User: What chemical problem does this site on bacterial photoactive yellow protein pose for a nanobody?

Reply: It mixes charged side chains, hydrophobic patches and exposed backbone across a loop, a helix and a strand. A binder has to cover the greasy parts while giving partners to the polar groups it buries. All structures and outcomes here come from computation and may differ from real binding.

User: The target sequence is: MNTLAFGKTDVENVLSKMNDAQLNKLAFGAIELDATGKILKYNAVEGAITGRDPKAVIGKSFFTEVAPCTNRPEFKGVFDAGVRSKNLNTMFEYVFDHQMKPTKVKIHMKRAISGDTYWVFVKRV

The starting nanobody is: DVQLQASGGGSVQAGGSLRLSCVASQNISSFYLMGWYRQVPGSQRERVALITSSSTDYAGSVEGRFTISRDNAKNSIYLQMNNLKPEDSAVYYCRAIKNGDYWGQGTQVTVSS

Backbone model:
Amino acid sequence: MNTLAFGKTDVENVLSKMNDAQLNKLAFGAIELDATGKILKYNAVEGAITGRDPKAVIGKSFFTEVAPCTNRPEFKGVFDAGVRSKNLNTMFEYVFDHQMKPTKVKIHMKRAISGDTYWVFVKRV
Amino acid sequence: DVQLQASGGGSVQAGGSLRLSCVASQNISSFYLMGWYRQVPGSQRERVALITSSSTDYAGSVEGRFTISRDNAKNSIYLQMNNLKPEDSAVYYCRAIKNGDYWGQGTQVTVSS
């Protein structure tokens, strides 16, 4: 089994076949959101980066409850624009700092293969 | 891939005005976000103004004095800077988010007291 790299082309195809245990073995944080920002999946790597319990955040609003530091044009605005266009695929750096030590990360947002959900991938920089 | 060219910087007395321009090498109608940041030597880059297809956002220190705008036909954004203060002196950088995160080379703004 090949290790999936952060930012890999076709990542949404590979992830569509993964269960939660496989998501937890990725080398990067993985969050699946619906179009409104509700958390559908949150892997253990993301939990380690942010200090959150993955099970405790499922069903919560990412932008208003779990990570309000991302409720900014340069994060949520990009996400929302990608949702509206149904063509989300972008990368940028960000600093997570809500109820955690400020941490610089690289973000990859990509529309899931199903078309109805959206991935946010995270790695420390 | 995306190239951004910023221009319009220069020297001006306090209270004066400048207009910055940033031209993209591609059609900007599909960009997720564009904006202006600034940096004084020895400091981190700081947000000045951001624009999306539906919103604008300003740093508190420039709100009411600076206006960001977009012209899709010219693949450009602009920053109108009025009532300039010495603390506005910095290199101003244009940023764009599309398939990646892109930055221009910057344009110097110097405001004398």

How do they meet?

Reply: Numbering runs sequentially along each chain, without an antibody scheme. The binder's CDR2 reaches the target's loop at R72, P73 and E74, and its helical R84. CDR1 covers P73 and the helix around V78, while CDR3 follows the strand around M91.

User: Do L33I and R95H together push affinity up or down?

Reply: Down, the prediction says. In CDR1, L33 packs against target P73, E74 and V78, whereas I33 keeps only P73. In CDR3, R95 grazes target E74, F92 and E93, and H95 makes no lasting contact. Binder S53 also loses its hydrogen bond to target R84. Either mutation could be responsible, and the starting design remains the parent sequence.

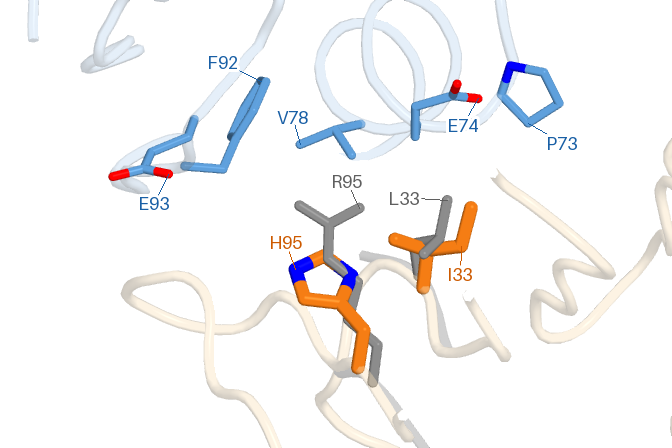
L33I and R95H near target P73, E74, V78, F92 and E93, with old side chains gray, new ones orange and target residues blue. Here and below, any dashes link polar atoms that lie close in one sampled model; the discussion ignores those that don't recur across predictions.

User: What's the likely effect of D57N with G100V?

Reply: Likely a large loss in binding. D57 in CDR2 forms a salt bridge with target R72 and rests on P73, while G100 in CDR3 skims T90 and M91. The mutant has no reliable modelled pose. Lost charge or added bulk could be the cause.

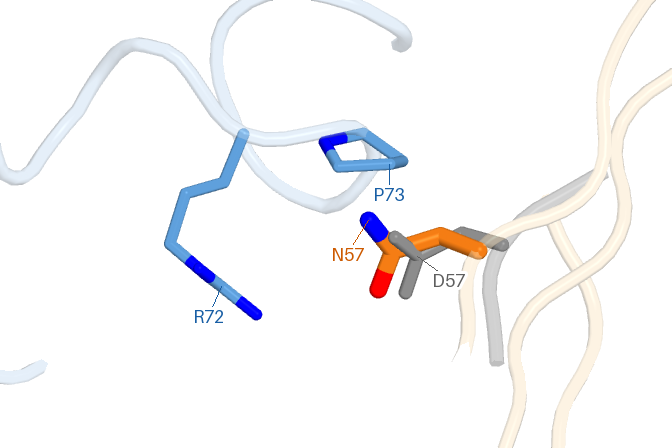
D57N beside target R72 and P73.

User: Is the Y32P, S54R mutant an improvement or a regression?

Reply: A predicted improvement, so it becomes the parent sequence. Y32 in CDR1 covers target V78, A81, G82, L88 and T90 and hydrogen-bonds to the backbone of N87 and N89. P32 keeps just V78 and A81. In CDR2, S54 hardly reaches target R84, whereas R54 packs against it despite their like charges. These contacts don't readily explain the gain. Proline may stiffen CDR1, but neither mutation can be credited alone.

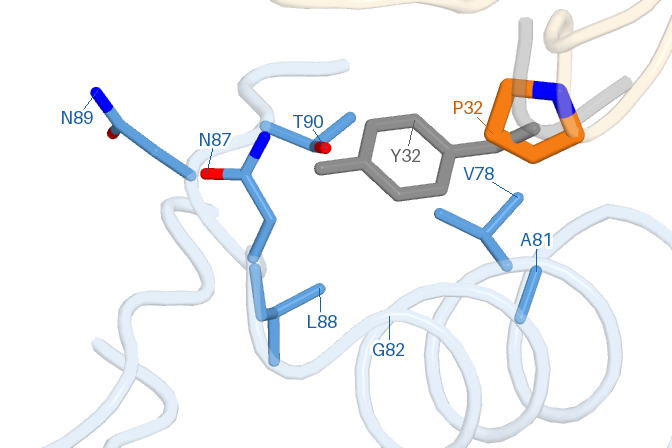
Y32P facing target V78, A81, G82 and N87 through T90.

User: Is D57H worth pursuing?

Reply: No, it is predicted to bind worse. H57 still rests on target P73 but loses the salt bridge to R72. Binder framework residue R47 gains one with target E74, apparently without compensating. This suggests that a negative charge at 57 matters.

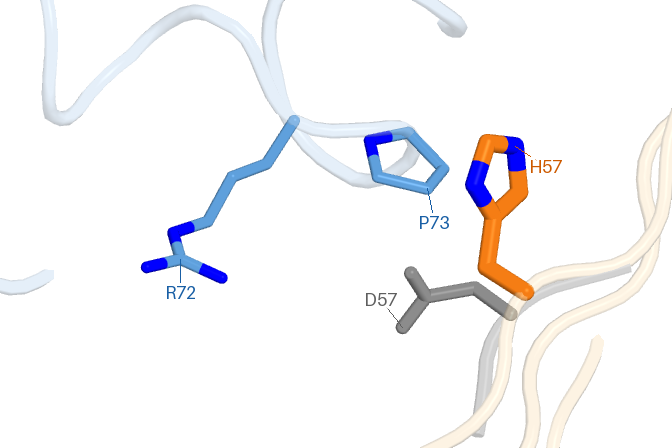
D57H next to target R72 and P73.

User: Where does P32F land relative to the parent sequence?

Reply: Far below it in predicted binding. F32 adds target G82, L88 and T90 to proline's contacts with V78 and A81, so the extra packing doesn't explain the result. It lacks both proline's backbone constraint and the hydroxyl that lets tyrosine hydrogen-bond, which may be why it suits this spot poorly.

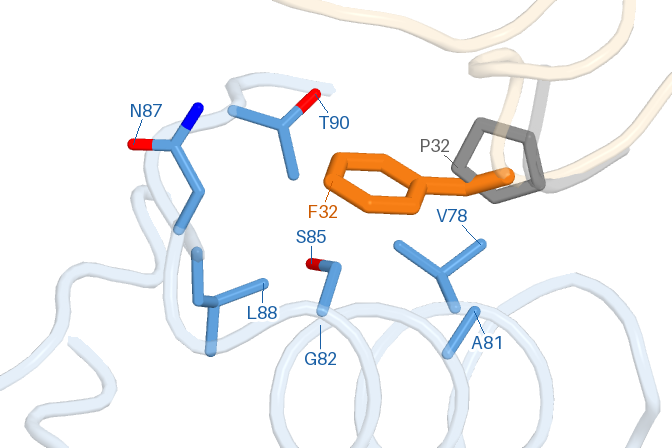
P32F against target V78, A81, G82, L88 and T90.

User: What verdict would you give D57S with G100Q?

Reply: Very unfavourable; computed binding drops sharply and no dependable pose emerges. Serine removes the charge that pairs with target R72, and glutamine adds bulk where glycine brushes M91. Their effects can't be separated.

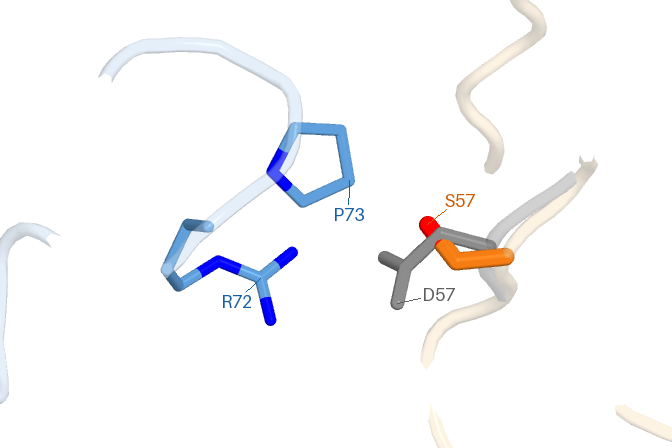
D57S overlaid on the parent's pose, with target R72 and P73.

User: Do R54P and D101S move affinity up or down?

Reply: Far down, as modelled. In the parent sequence, R54 lies against target R84. D101 in CDR3 pairs backbone to backbone with target M91, packs on F92 and hydrogen-bonds to the E93 backbone. The mutant's placement is uncertain. Proline might distort CDR2, or serine might loosen the hold on the strand.

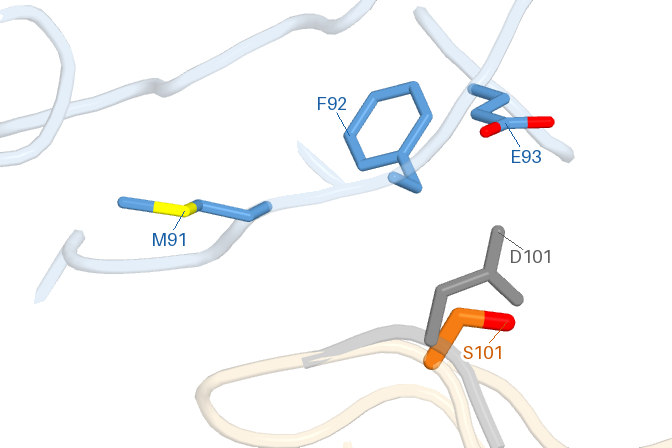
D101S alongside target M91, F92 and E93.

User: What should I expect from L33N with D101Q?

Reply: Expect a large loss, with no convincing pose. Asparagine puts a polar group where leucine covers target P73 and E74. Glutamine replaces the aspartate at the strand with a longer, neutral side chain. Either could be costly.

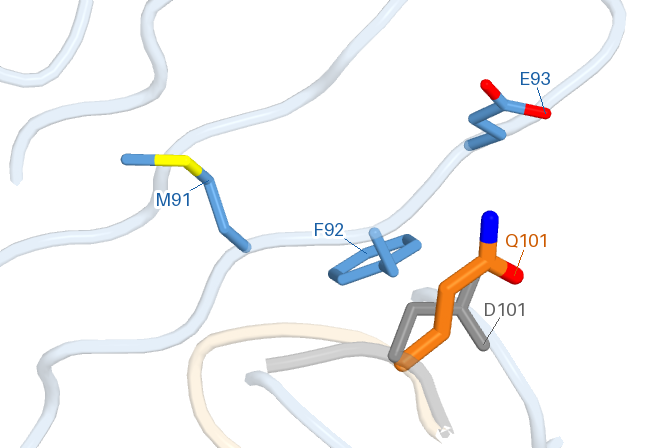
D101Q placed on the parent's pose, near target M91, F92 and E93.

User: Is L33F a step forward or back?

Reply: Forward in predicted binding, and it joins the parent sequence. F33 touches the same target residues as leucine, P73 and E74, but its neighbours adjust. Binder R47 forms a salt bridge with E74, T52 meets P73, and I97 packs on E74 as L50 leaves it. Aromatic rings pack well against proline, so phenylalanine may seat this loop better.

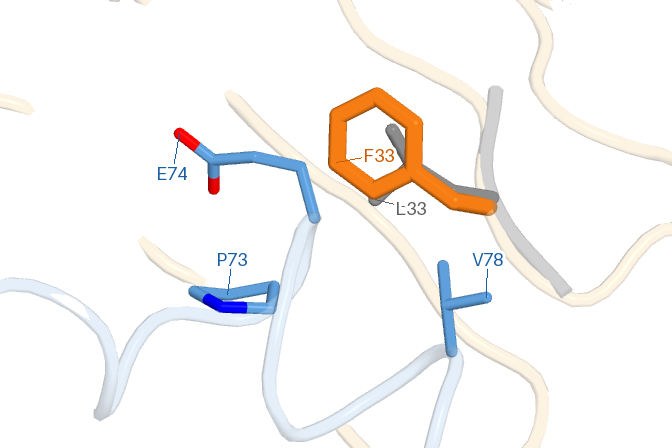
L33F by target P73, E74 and V78.

User: Is R95E worth taking further?

Reply: No, it is expected to bind far worse, and it finds no trustworthy pose. In the current parent sequence, R95 hydrogen-bonds to the backbone of target E93. Glutamate can't donate that bond, and it may be repelled by the target's E74 and E93.

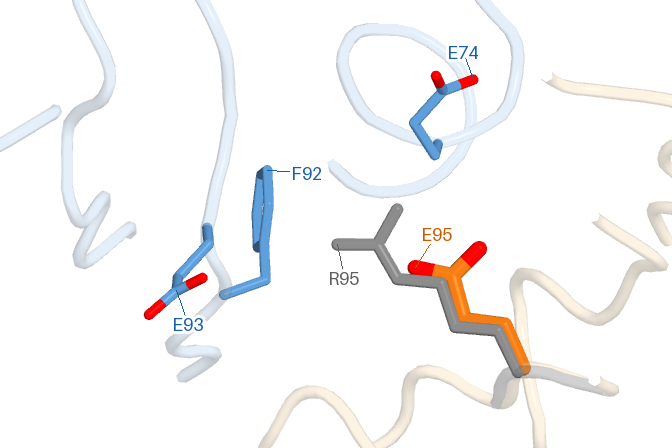
R95E superimposed on the parent's pose, with target E74, F92 and E93.

User: Where does the S53E, K98S mutant land?

Reply: Above the parent sequence in the predictions, so both mutations carry forward. In CDR2, serine's hydrogen bond to target R84 becomes a salt bridge from E53. In CDR3, S98 keeps lysine's hydrogen bond to target T90, which uses the binder's backbone. The new charge pair is a plausible source of the gain, though it isn't isolated.

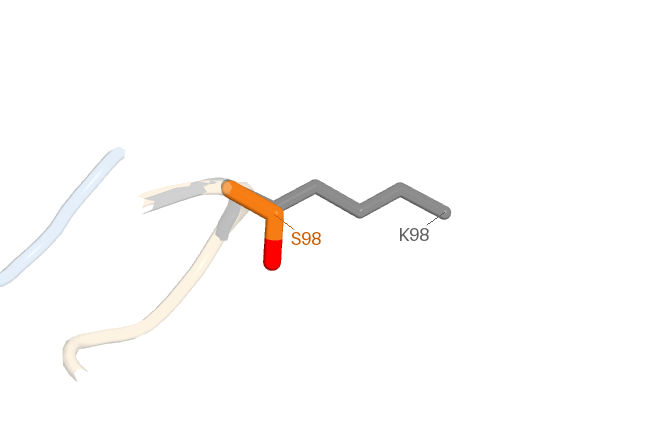
K98S, with no target residue close enough to be drawn.

User: What's your verdict on I97V with D101N?

Reply: Strongly unfavourable for predicted binding, with no secure pose. I97 in CDR3 packs against target E74, V78 and F92, and valine is one carbon smaller. Asparagine keeps the shape of D101 but drops its charge. Both mutations look conservative, yet at least one seems to disturb something important.

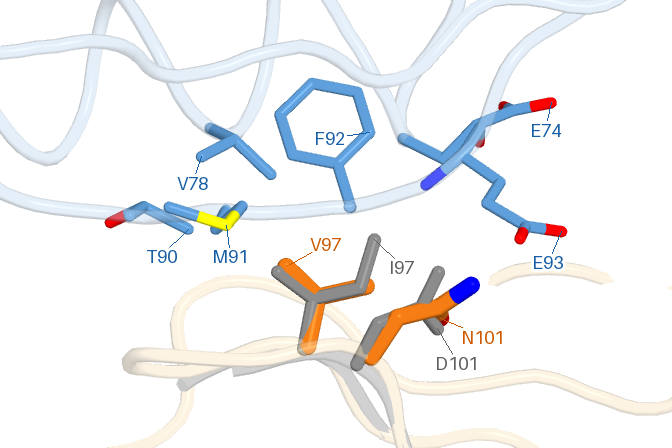
I97V and D101N set on the parent's pose, among target E74, V78, M91, F92 and E93.

User: Does D101G alone raise or lower affinity?

Reply: It lowers predicted affinity greatly, leaving the pose unresolved. Glycine could in principle still pair with the backbone of target M91. The loss therefore suggests that the aspartate side chain matters, through contacts around F92 and E93 or by shaping CDR3. That fits the serine, glutamine and asparagine mutants too.

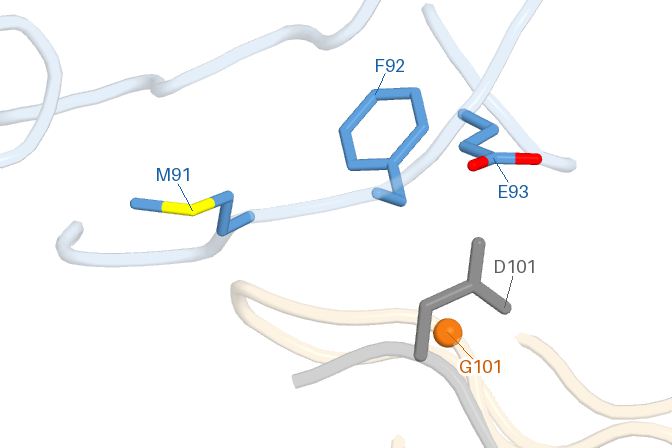
D101G laid onto the parent's pose, beside target M91, F92 and E93.

User: What is G100T likely to do?

Reply: Likely weaken binding. Glycine only grazes target M91, while threonine packs against it and hydrogen-bonds to its backbone. Those gains don't account for a loss. Perhaps CDR3 needs a backbone shape that glycine adopts most easily.

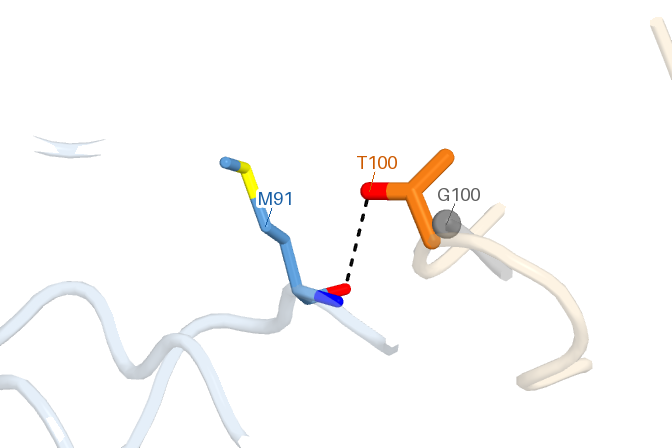
G100T next to target M91.

User: Is D57Y with G100Y an improvement or a regression?

Reply: A regression, according to the model. Y57 keeps the contact with target P73 but trades the R72 salt bridge for a hydrogen bond. Y100 adds packing on target M91. The result agrees with the separate losses from D57H and G100T, although each tyrosine's share is unknown.

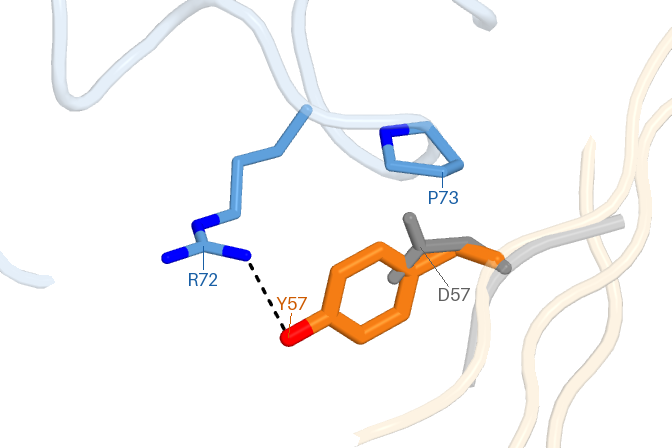
D57Y facing target R72 and P73.

User: Does T52S with R95W merit pursuing?

Reply: No, computed binding is far worse, and the mutant can't be placed with confidence. T52 in CDR2 packs on target P73, and serine lacks its methyl group. Tryptophan puts a rigid, neutral ring system where arginine reaches the E93 backbone. Either change could contribute.

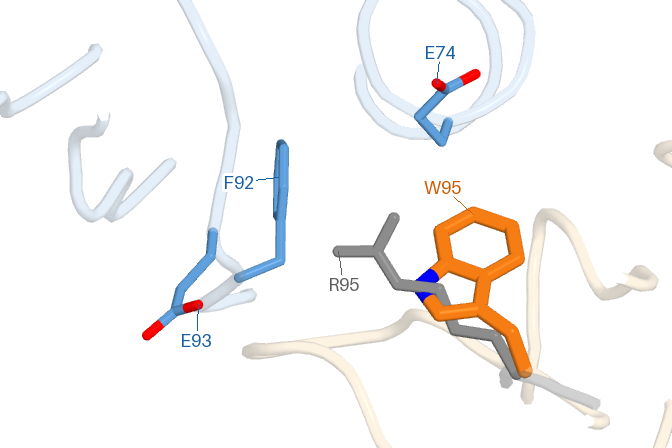
R95W overlaid on the parent's pose, near target E74, F92 and E93.

User: Where does R95L fall against the parent sequence?

Reply: Far below in predicted binding, again without a reliable pose. Leucine can't hydrogen-bond to the backbone of target E93. Since a neutral side chain fares badly too, repulsion in R95E can't be the whole story. Arginine's reach, positive charge or hydrogen bonding probably matters.

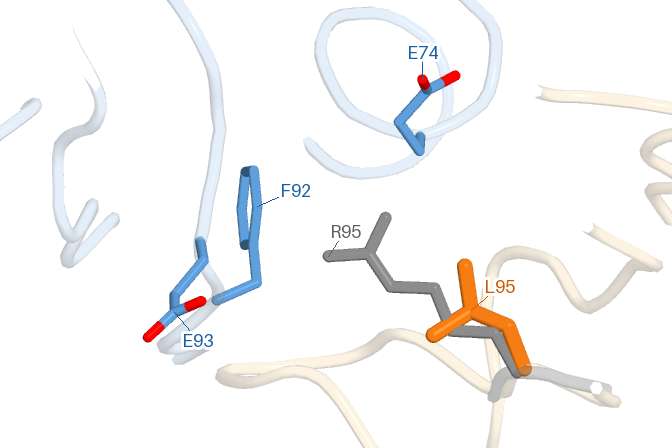
R95L set on the parent's pose, with target E74, F92 and E93.

User: Which design comes out best overall?

Reply: The one carrying Y32P, L33F, S53E, S54R and K98S. It is predicted to bind far better than the start, with a confidently modelled interface.

Its sequence is: DVQLQASGGGSVQAGGSLRLSCVASQNISSFPFMGWYRQVPGSQRERVALITERSTDYAGSVEGRFTISRDNAKNSIYLQMNNLKPEDSAVYYCRAISNGDYWGQGTQVTVSS

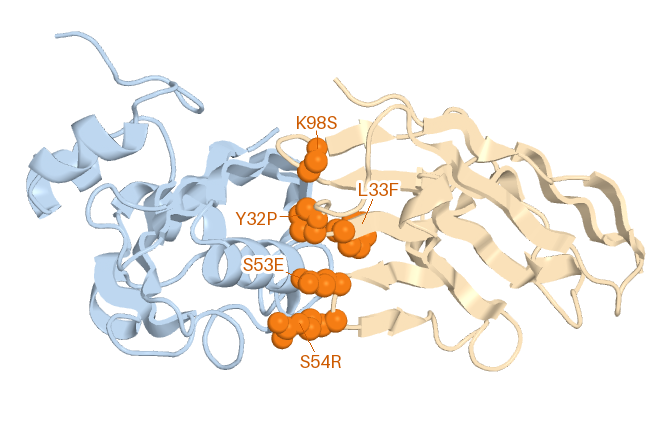
The whole final complex, with the target pale blue, the binder pale orange and side chains that differ from the start as orange spheres.

User: So what does this target want from a binder?

Reply: The predictions favor complementary charges around a nonpolar core. Binder D57 pairs with target R72, E53 with R84, and R47 with E74. In the core, an aromatic F33 covers target P73 with help from L50 and T52, while I97 meets V78 and F92 and a compact P32 rests on V78.

Along the target's strand, they favor hydrogen bonds involving backbone: binder S98 to T90, N99 and D101 to M91, and R95 to E93. Single mutations support keeping arginine at 95, glycine at 100 and aspartate at 57 and 101. The support for E53, R54 and S98 comes only from paired changes.

They argue against removing the charge at 57, 95 or 101, and against adding contacts for their own sake. Phenylalanine at 32 and threonine at 100 both touch more of the target, yet both lower predicted binding.